Antibody mutations at the surface of an acyl carrier protein

The target is an acyl carrier protein from Gammaproteobacteria, possibly one domain of a longer chain: MNSYEQSYQQTLQQLKEKLIELFELEEAELVADARLYQDLDIDSIDTVDLMVELKKHIGKDLSPKLFKDARTIDDVVKIIVEI

The starting binder is an antibody Fv, with its heavy chain called HC and its light chain LC, each numbered sequentially from its first residue: VH: QVQLVQSGAEVKKPGSSVKVSCKASGGKFNTKDISWVRQAPGQGLEWMGGITGSYGTANYAQKFQGRVTITADESTSTAYMELSSLRSEDTAVYYCARLLYRRRADTGRPIVALTIWGQGTTVTVSS VL: QSALTQPASVSASPGQSITISCTGTSSNIGGYAGVSWYQQHPGKAPKLLIFDDSRRSSGVSHRFSGSKSGNTASLTISGLQAEDEADYYCSSLASTGALVFGTGTKVTVL

Computed backbone of the complex, before any changes:
Amino acid sequence: MNSYEQSYQQTLQQLKEKLIELFELEEAELVADARLYQDLDIDSIDTVDLMVELKKHIGKDLSPKLFKDARTIDDVVKIIVEI
Amino acid sequence: QVQLVQSGAEVKKPGSSVKVSCKASGGKFNTKDISWVRQAPGQGLEWMGGITGSYGTANYAQKFQGRVTITADESTSTAYMELSSLRSEDTAVYYCARLLYRRRADTGRPIVALTIWGQGTTVTVSS
Amino acid sequence: QSALTQPASVSASPGQSITISCTGTSSNIGGYAGVSWYQQHPGKAPKLLIFDDSRRSSGVSHRFSGSKSGNTASLTISGLQAEDEADYYCSSLASTGALVFGTGTKVTVL
């Protein structure tokens, strides 16, 4: 597994853990192509809350505006990894 | 990952009751979202009932209404299913499973799935 | 409450694709709730494959796909492998609040 894939998988796992913790989601529904709003009932306010909590574990600037166009779990992970 | 671990096999006489336990292991989650499904030998899956997460109220299949009681003890992370007035046709494997229940944000239609299953408990009813 | 209707058995050779149908009514599959699909190997508990008609559960191979049209849902297994030999069940929530299972389909890999 190359460095990018390793970062992607680590970030995905961290994101999934916070999604379960904050929104009581099930592991089964947390796949990369899951749509934040339609599939997981996560709106833009929820996304801000998520980034605030995730920032505590990830040493990157997770400004909410970076995620304004994110639609899926995959979108969020890619944005974080590429910061 | 969370696992559901069920109590051991039971051999029962007709007319008696059986109480099967289902304990969450390897994590913490709300046992109020546990459904019970049985499978007679060589047969398909049959839903018996469960507790919906929204109201904490047990809901039972009509076939079992009056004979089944589903409860949970959150302090021990354990759900229970008790089936009374046992008959030979109650011989089956009994599964607990965690219920995912949510409504789609876009349509309001239910999303339902049994996401994690216990290993099953064999109950044999014979005279 | 009536079980959802599935074919009793389906068989194919390794590498082929199969489709399993699941037919219900407007009060469950056709108008009320999404369909979930489960795989059960002999002596084992069922495992969730697909929910909400077409969403793959985490960790499930992309060889499994689900769809729905009218009162009929379909599970497709592509690139059939020996380990896919199992029983398959569909399920849906009925408007009565009861969870309904299909009659089950035995898949045989030739």

Every structure and every binding outcome described here was computed by a structure prediction model; none was measured in a laboratory.

The first round tested R103I in HC, and its predicted binding was essentially unchanged, so the baseline stayed as it was. R103 sits in CDR-H3, but it had no steady contact with the target, and neither did I103. Swapping a charged side chain for a greasy one probably mattered little because neither was in touch with the target's surface.

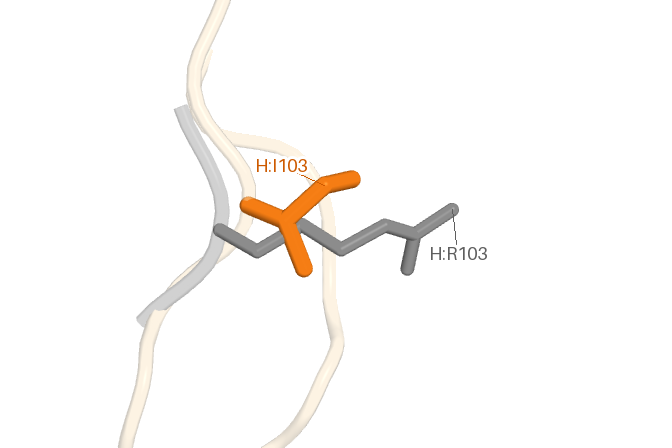
Close-up of HC R103I, with the old side chain in gray and the new one in orange; no target residue (these are blue in the close-ups) is near enough to be drawn. In every panel, a dashed line is a polar contact in that particular model; the text counts only contacts that most of the models share.

The next round made L100Y in HC, also in CDR-H3, and it was computed to be strongly unfavorable. The baseline was kept. L100 had packed against the target's E26. With Y100 the model did not settle on a trustworthy placement, so its new contacts cannot be read. One inference is that the hydroxyl of tyrosine brought a polar group to a spot where leucine had been wholly nonpolar.

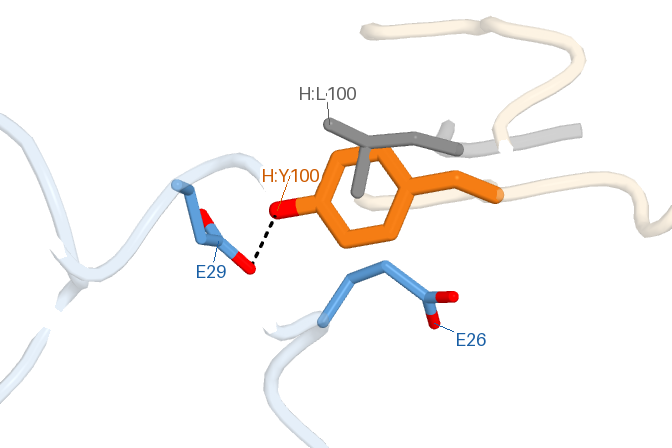
Close-up of HC L100Y beside target residues E26 and E29.

Attention then moved to LC, where S57G in CDR-L2 gave a large predicted loss and was not carried forward. This was a striking result for a small change, since S57 had made only marginal contact with the target's A28 and V31. The placement of the glycine variant was unreliable. Glycine makes a chain more flexible, which may have unsettled this loop, but the contacts themselves do not explain so large an effect.

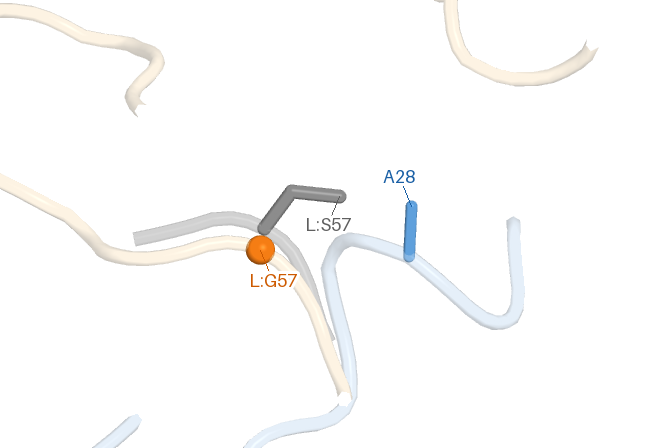
Close-up of LC S57G beside target residue A28.

In HC, G53R was computed to be neutral, and the baseline did not change. G53, in CDR-H2, had no steady contact with the target. R53 formed a salt bridge with the target's E24, a sensible pairing of opposite charges. Even so, no predicted gain followed, and the contacts do not show why. A new salt bridge, then, did not by itself improve the predicted binding.

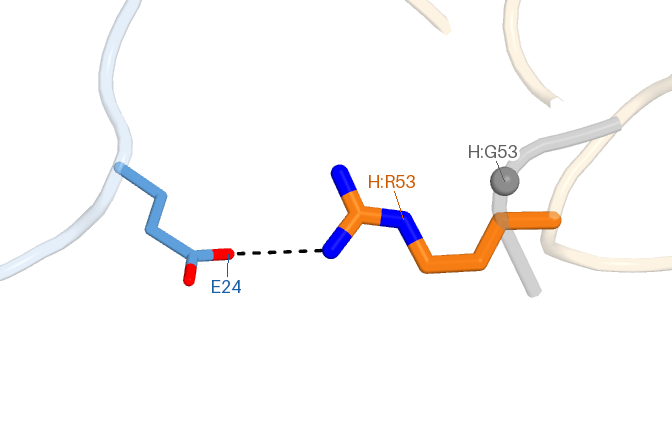
Close-up of HC G53R beside target residue E24.

The following round reversed a charge in CDR-H3 with R98D in HC, and it was computed to be unfavorable. The baseline stood. R98 had packed against the target's E26 and paired with it in a salt bridge. The model gave no dependable position for D98. The likely reason for the loss is plain electrostatics: aspartate is negative, like E26, so an attraction would have become a repulsion.

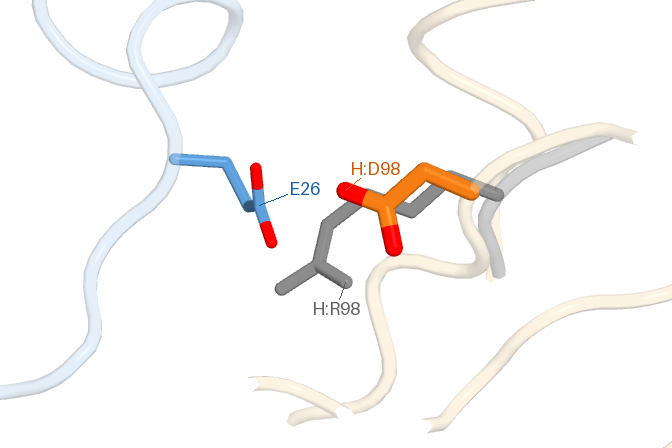
Close-up of HC R98D beside target residue E26.

R55Y in LC also brought a predicted loss, and the baseline was retained. In CDR-L2, R55 had been doing several jobs at once. Its side chain hydrogen-bonded to the backbone of the target's E29 and D39, packed on D39 and formed a salt bridge with it. The pose with Y55 was too uncertain to show what replaced these contacts. Tyrosine carries no positive charge, so it could not have kept the salt bridge, and that probably contributed.

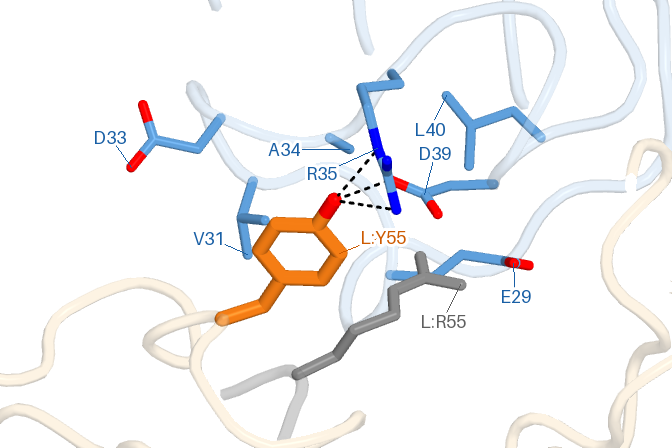
Close-up of LC R55Y beside target residues E29, V31, D33, A34, R35, D39 and L40.

A second mutation at HC position 100, L100E, was again computed to be strongly unfavorable, leaving the baseline in place. The leucine's packing on the target's E26 was the contact at stake, and once more the variant could not be positioned with confidence. Like tyrosine, glutamate puts a polar group where leucine had none. It also adds a negative charge close to E26, which would be expected to repel it.

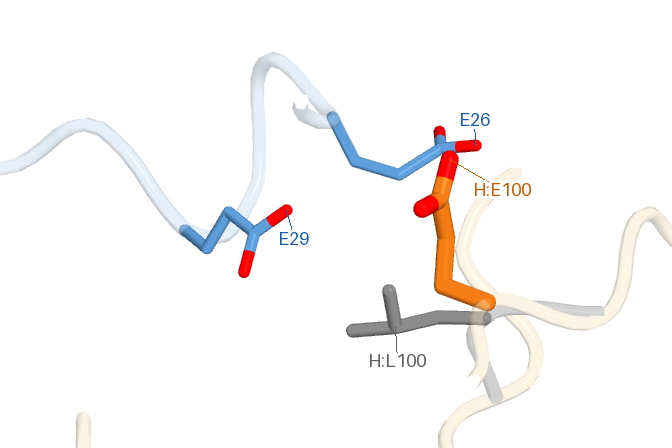
Close-up of HC L100E, the variant laid onto the earlier design's pose, beside target residues E26 and E29.

At HC position 105, further along CDR-H3, A105S produced no meaningful predicted change, and the baseline remained. A105 had packed on the target's Y37 and D41. S105 instead formed a hydrogen bond to D41, while LC F51 no longer packed on the target's A28. The new polar contact may have been offset by the packing that was lost, although the contacts cannot settle the balance.

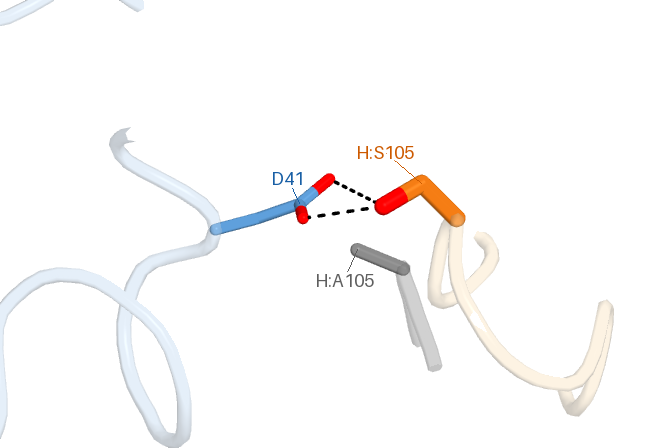
Close-up of HC A105S, with the old binder laid onto the new pose, beside target residue D41.

The same position was then given a larger nonpolar side chain. A105L was also computed to be neutral, and it was not adopted. L105 packed on the target's Y37 and D41, just as alanine had. Extra greasy bulk therefore brought no predicted benefit, perhaps because a nonpolar side chain has little to offer the charge on D41.

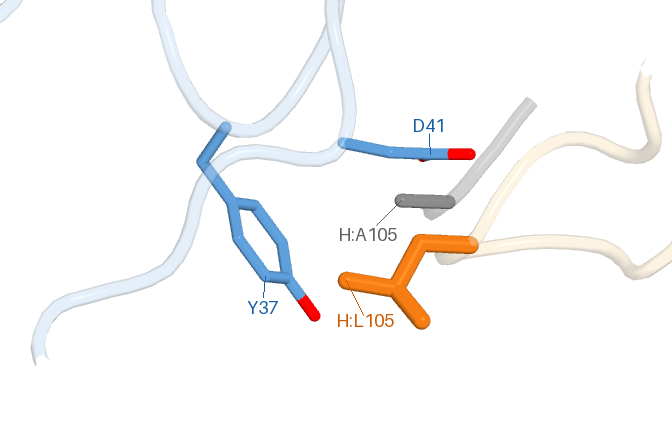
Close-up of HC A105L beside target residues Y37 and D41.

In LC, F51I was computed to be unfavorable, and the baseline was kept. F51 is a framework residue, yet it took part in the interface by packing on the target's A28 and E29. No reliable pose was found for I51. Isoleucine is nonpolar too, but it is smaller and lacks an aromatic ring, so the predicted loss hints that the broad, flat face of phenylalanine was useful here.

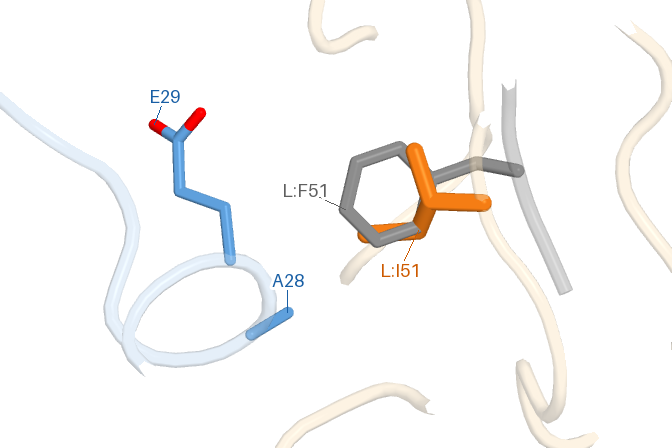
Close-up of LC F51I beside target residues A28 and E29.

D106S in HC gave a predicted gain, and it was carried forward into a new baseline. D106, in CDR-H3, had only grazed the target's Q38, whereas S106 packed on Y37. Nearby, HC R102 gained a salt bridge with the target's D41, and the backbone of HC A105 gained a hydrogen bond to D41. Some contacts went: A105 no longer packed on Y37, LC F51 no longer packed on A28, and HC R104 no longer sat close to the target's R35, a pairing of like charges. Removing a negative charge from a loop that faces acidic residues probably helped.

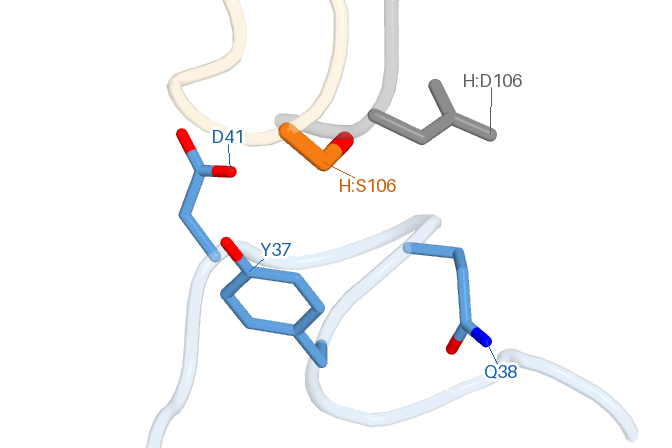
Close-up of HC D106S beside target residues Y37, Q38 and D41.

On this new baseline, A105K in HC brought a further predicted gain and was carried forward as well. The backbone hydrogen bond from position 105 to the target's D41 was preserved, and the lysine side chain now packed on D41 too. The likely advantage is charge: lysine is positive and D41 is negative. The serine and leucine tried earlier at this position, before D106S was in place, were both uncharged and computed to be neutral.

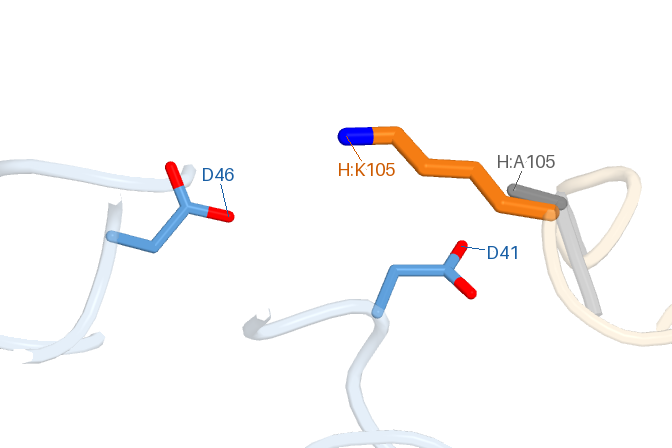
Close-up of HC A105K beside target residues D41 and D46.

The next mutation, K105Y in HC, tested whether an aromatic ring could stand in for that lysine. It was computed to be unfavorable, so K105 stayed in the baseline. Y105 kept both the backbone hydrogen bond to the target's D41 and the packing on it, and HC R104 even began to pack on D41. With the listed contacts intact, the missing positive charge is the most plausible reason for the loss.

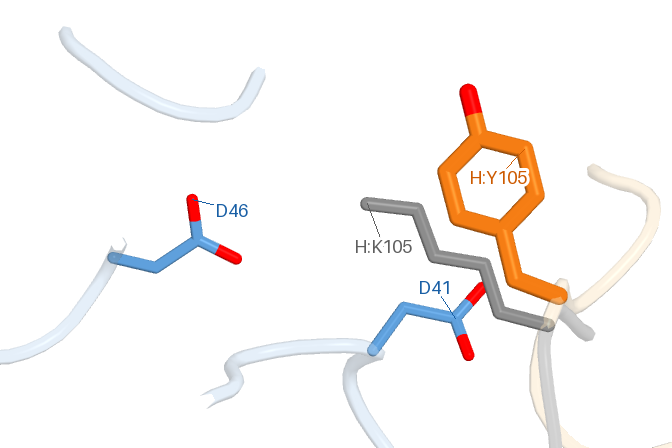
Close-up of HC K105Y beside target residues D41 and D46.

T115V in HC was computed to be favorable and joined the baseline. At the far end of CDR-H3, T115 had formed a hydrogen bond to the target's E26 and packed on A28. V115 gave up the hydrogen bond but packed on both E26 and A28. Valine is close to threonine in size and wholly nonpolar, which may suit the small, nonpolar side chain of A28 better.

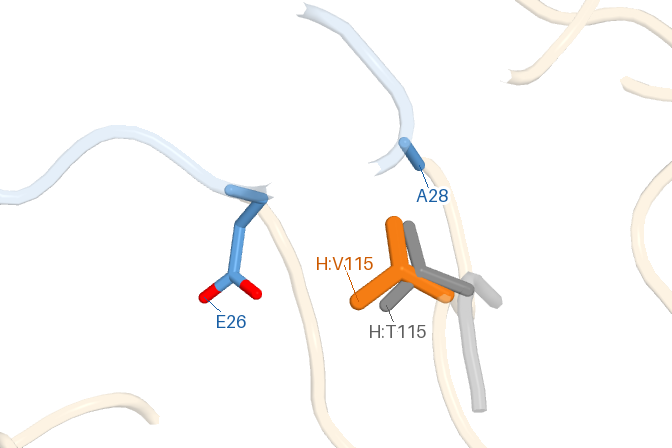
Close-up of HC T115V beside target residues E26 and A28.

V112I in HC left the predicted binding about where it was, and the baseline did not move. V112 belongs to CDR-H3 but had no steady contact with the target, and I112 made none either. The mutation exchanged one nonpolar side chain for a slightly larger one away from the target, so a neutral result is unsurprising.

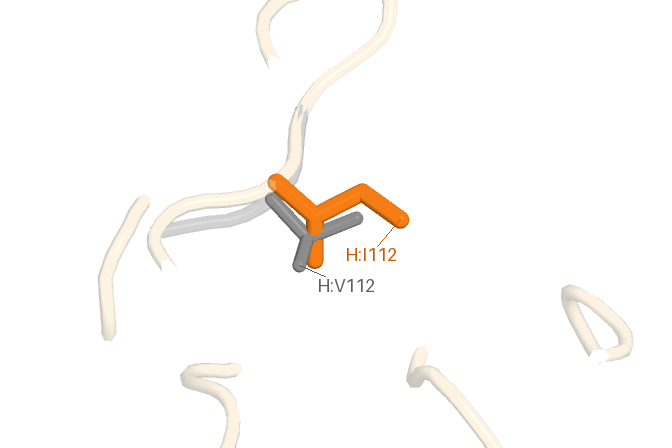
Close-up of HC V112I, with no target residue near enough to be drawn.

F51K in LC returned to the framework position and was computed to be strongly unfavorable; the baseline was unchanged. F51 had been packing on the target's E29. K51 still packed there, and its side chain added a hydrogen bond to the backbone of A28, but LC R55 lost its hydrogen bond to the backbone of E29. A positive charge near E29 might have looked attractive. That it did not help fits the earlier isoleucine result, since both replacements lack the aromatic ring.

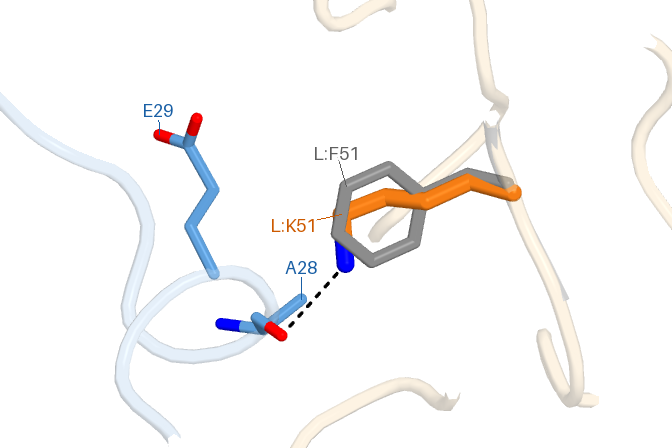
Close-up of LC F51K beside target residues A28 and E29.

The best design overall was therefore the starting antibody with three HC mutations, D106S, A105K and T115V. It was computed to be far more favorable than the start, with moderate confidence in its predicted interface, where K105 also forms a salt bridge with the target's D46. Its sequence is: VH: QVQLVQSGAEVKKPGSSVKVSCKASGGKFNTKDISWVRQAPGQGLEWMGGITGSYGTANYAQKFQGRVTITADESTSTAYMELSSLRSEDTAVYYCARLLYRRRKSTGRPIVALVIWGQGTTVTVSS VL: QSALTQPASVSASPGQSITISCTGTSSNIGGYAGVSWYQQHPGKAPKLLIFDDSRRSSGVSHRFSGSKSGNTASLTISGLQAEDEADYYCSSLASTGALVFGTGTKVTVL

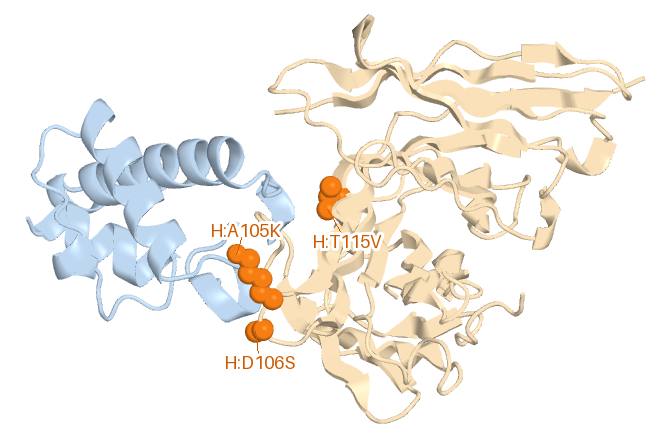
The whole final complex, with the target in pale blue, the binder in pale orange and the side chains that differ from the start as orange spheres.

What the predictions favor for this target is a binder that answers its acidic surface with well-placed positive charge. HC R98 faces E26, HC R102 pairs with E29 and D41, and LC R55 pairs with D39. Replacing R98 with aspartate or R55 with tyrosine was unfavorable; R102 was never varied, so its value is inferred from contacts alone. At HC 105, lysine outperformed alanine and tyrosine once S106 was present. Serine and leucine were tried there only before that change, so their comparison with lysine is indirect.

Charge is not the whole answer. HC L100 calls for a nonpolar side chain, as both tyrosine and glutamate brought large predicted losses. HC V115 also favors a nonpolar side chain, packing beside A28 and E26. LC F51 seems to need its aromatic ring, since neither isoleucine nor lysine could replace it. LC S57 is best left alone, although its contacts do not say why glycine fared so badly.

The main thing to avoid is negative charge on the part of CDR-H3 that meets the target's acidic residues: removing it at HC 106 was favorable, and adding it at HC 98 or 100 was not. Positive charge added elsewhere is no guaranteed benefit, as HC G53R showed with its new but neutral salt bridge. Mutations at HC 103 and 112, which do not steadily touch the target, changed little. Because the three adopted mutations were added in sequence, A105K and T115V were judged only in the presence of those before them, and their effects on the starting antibody alone remain unknown.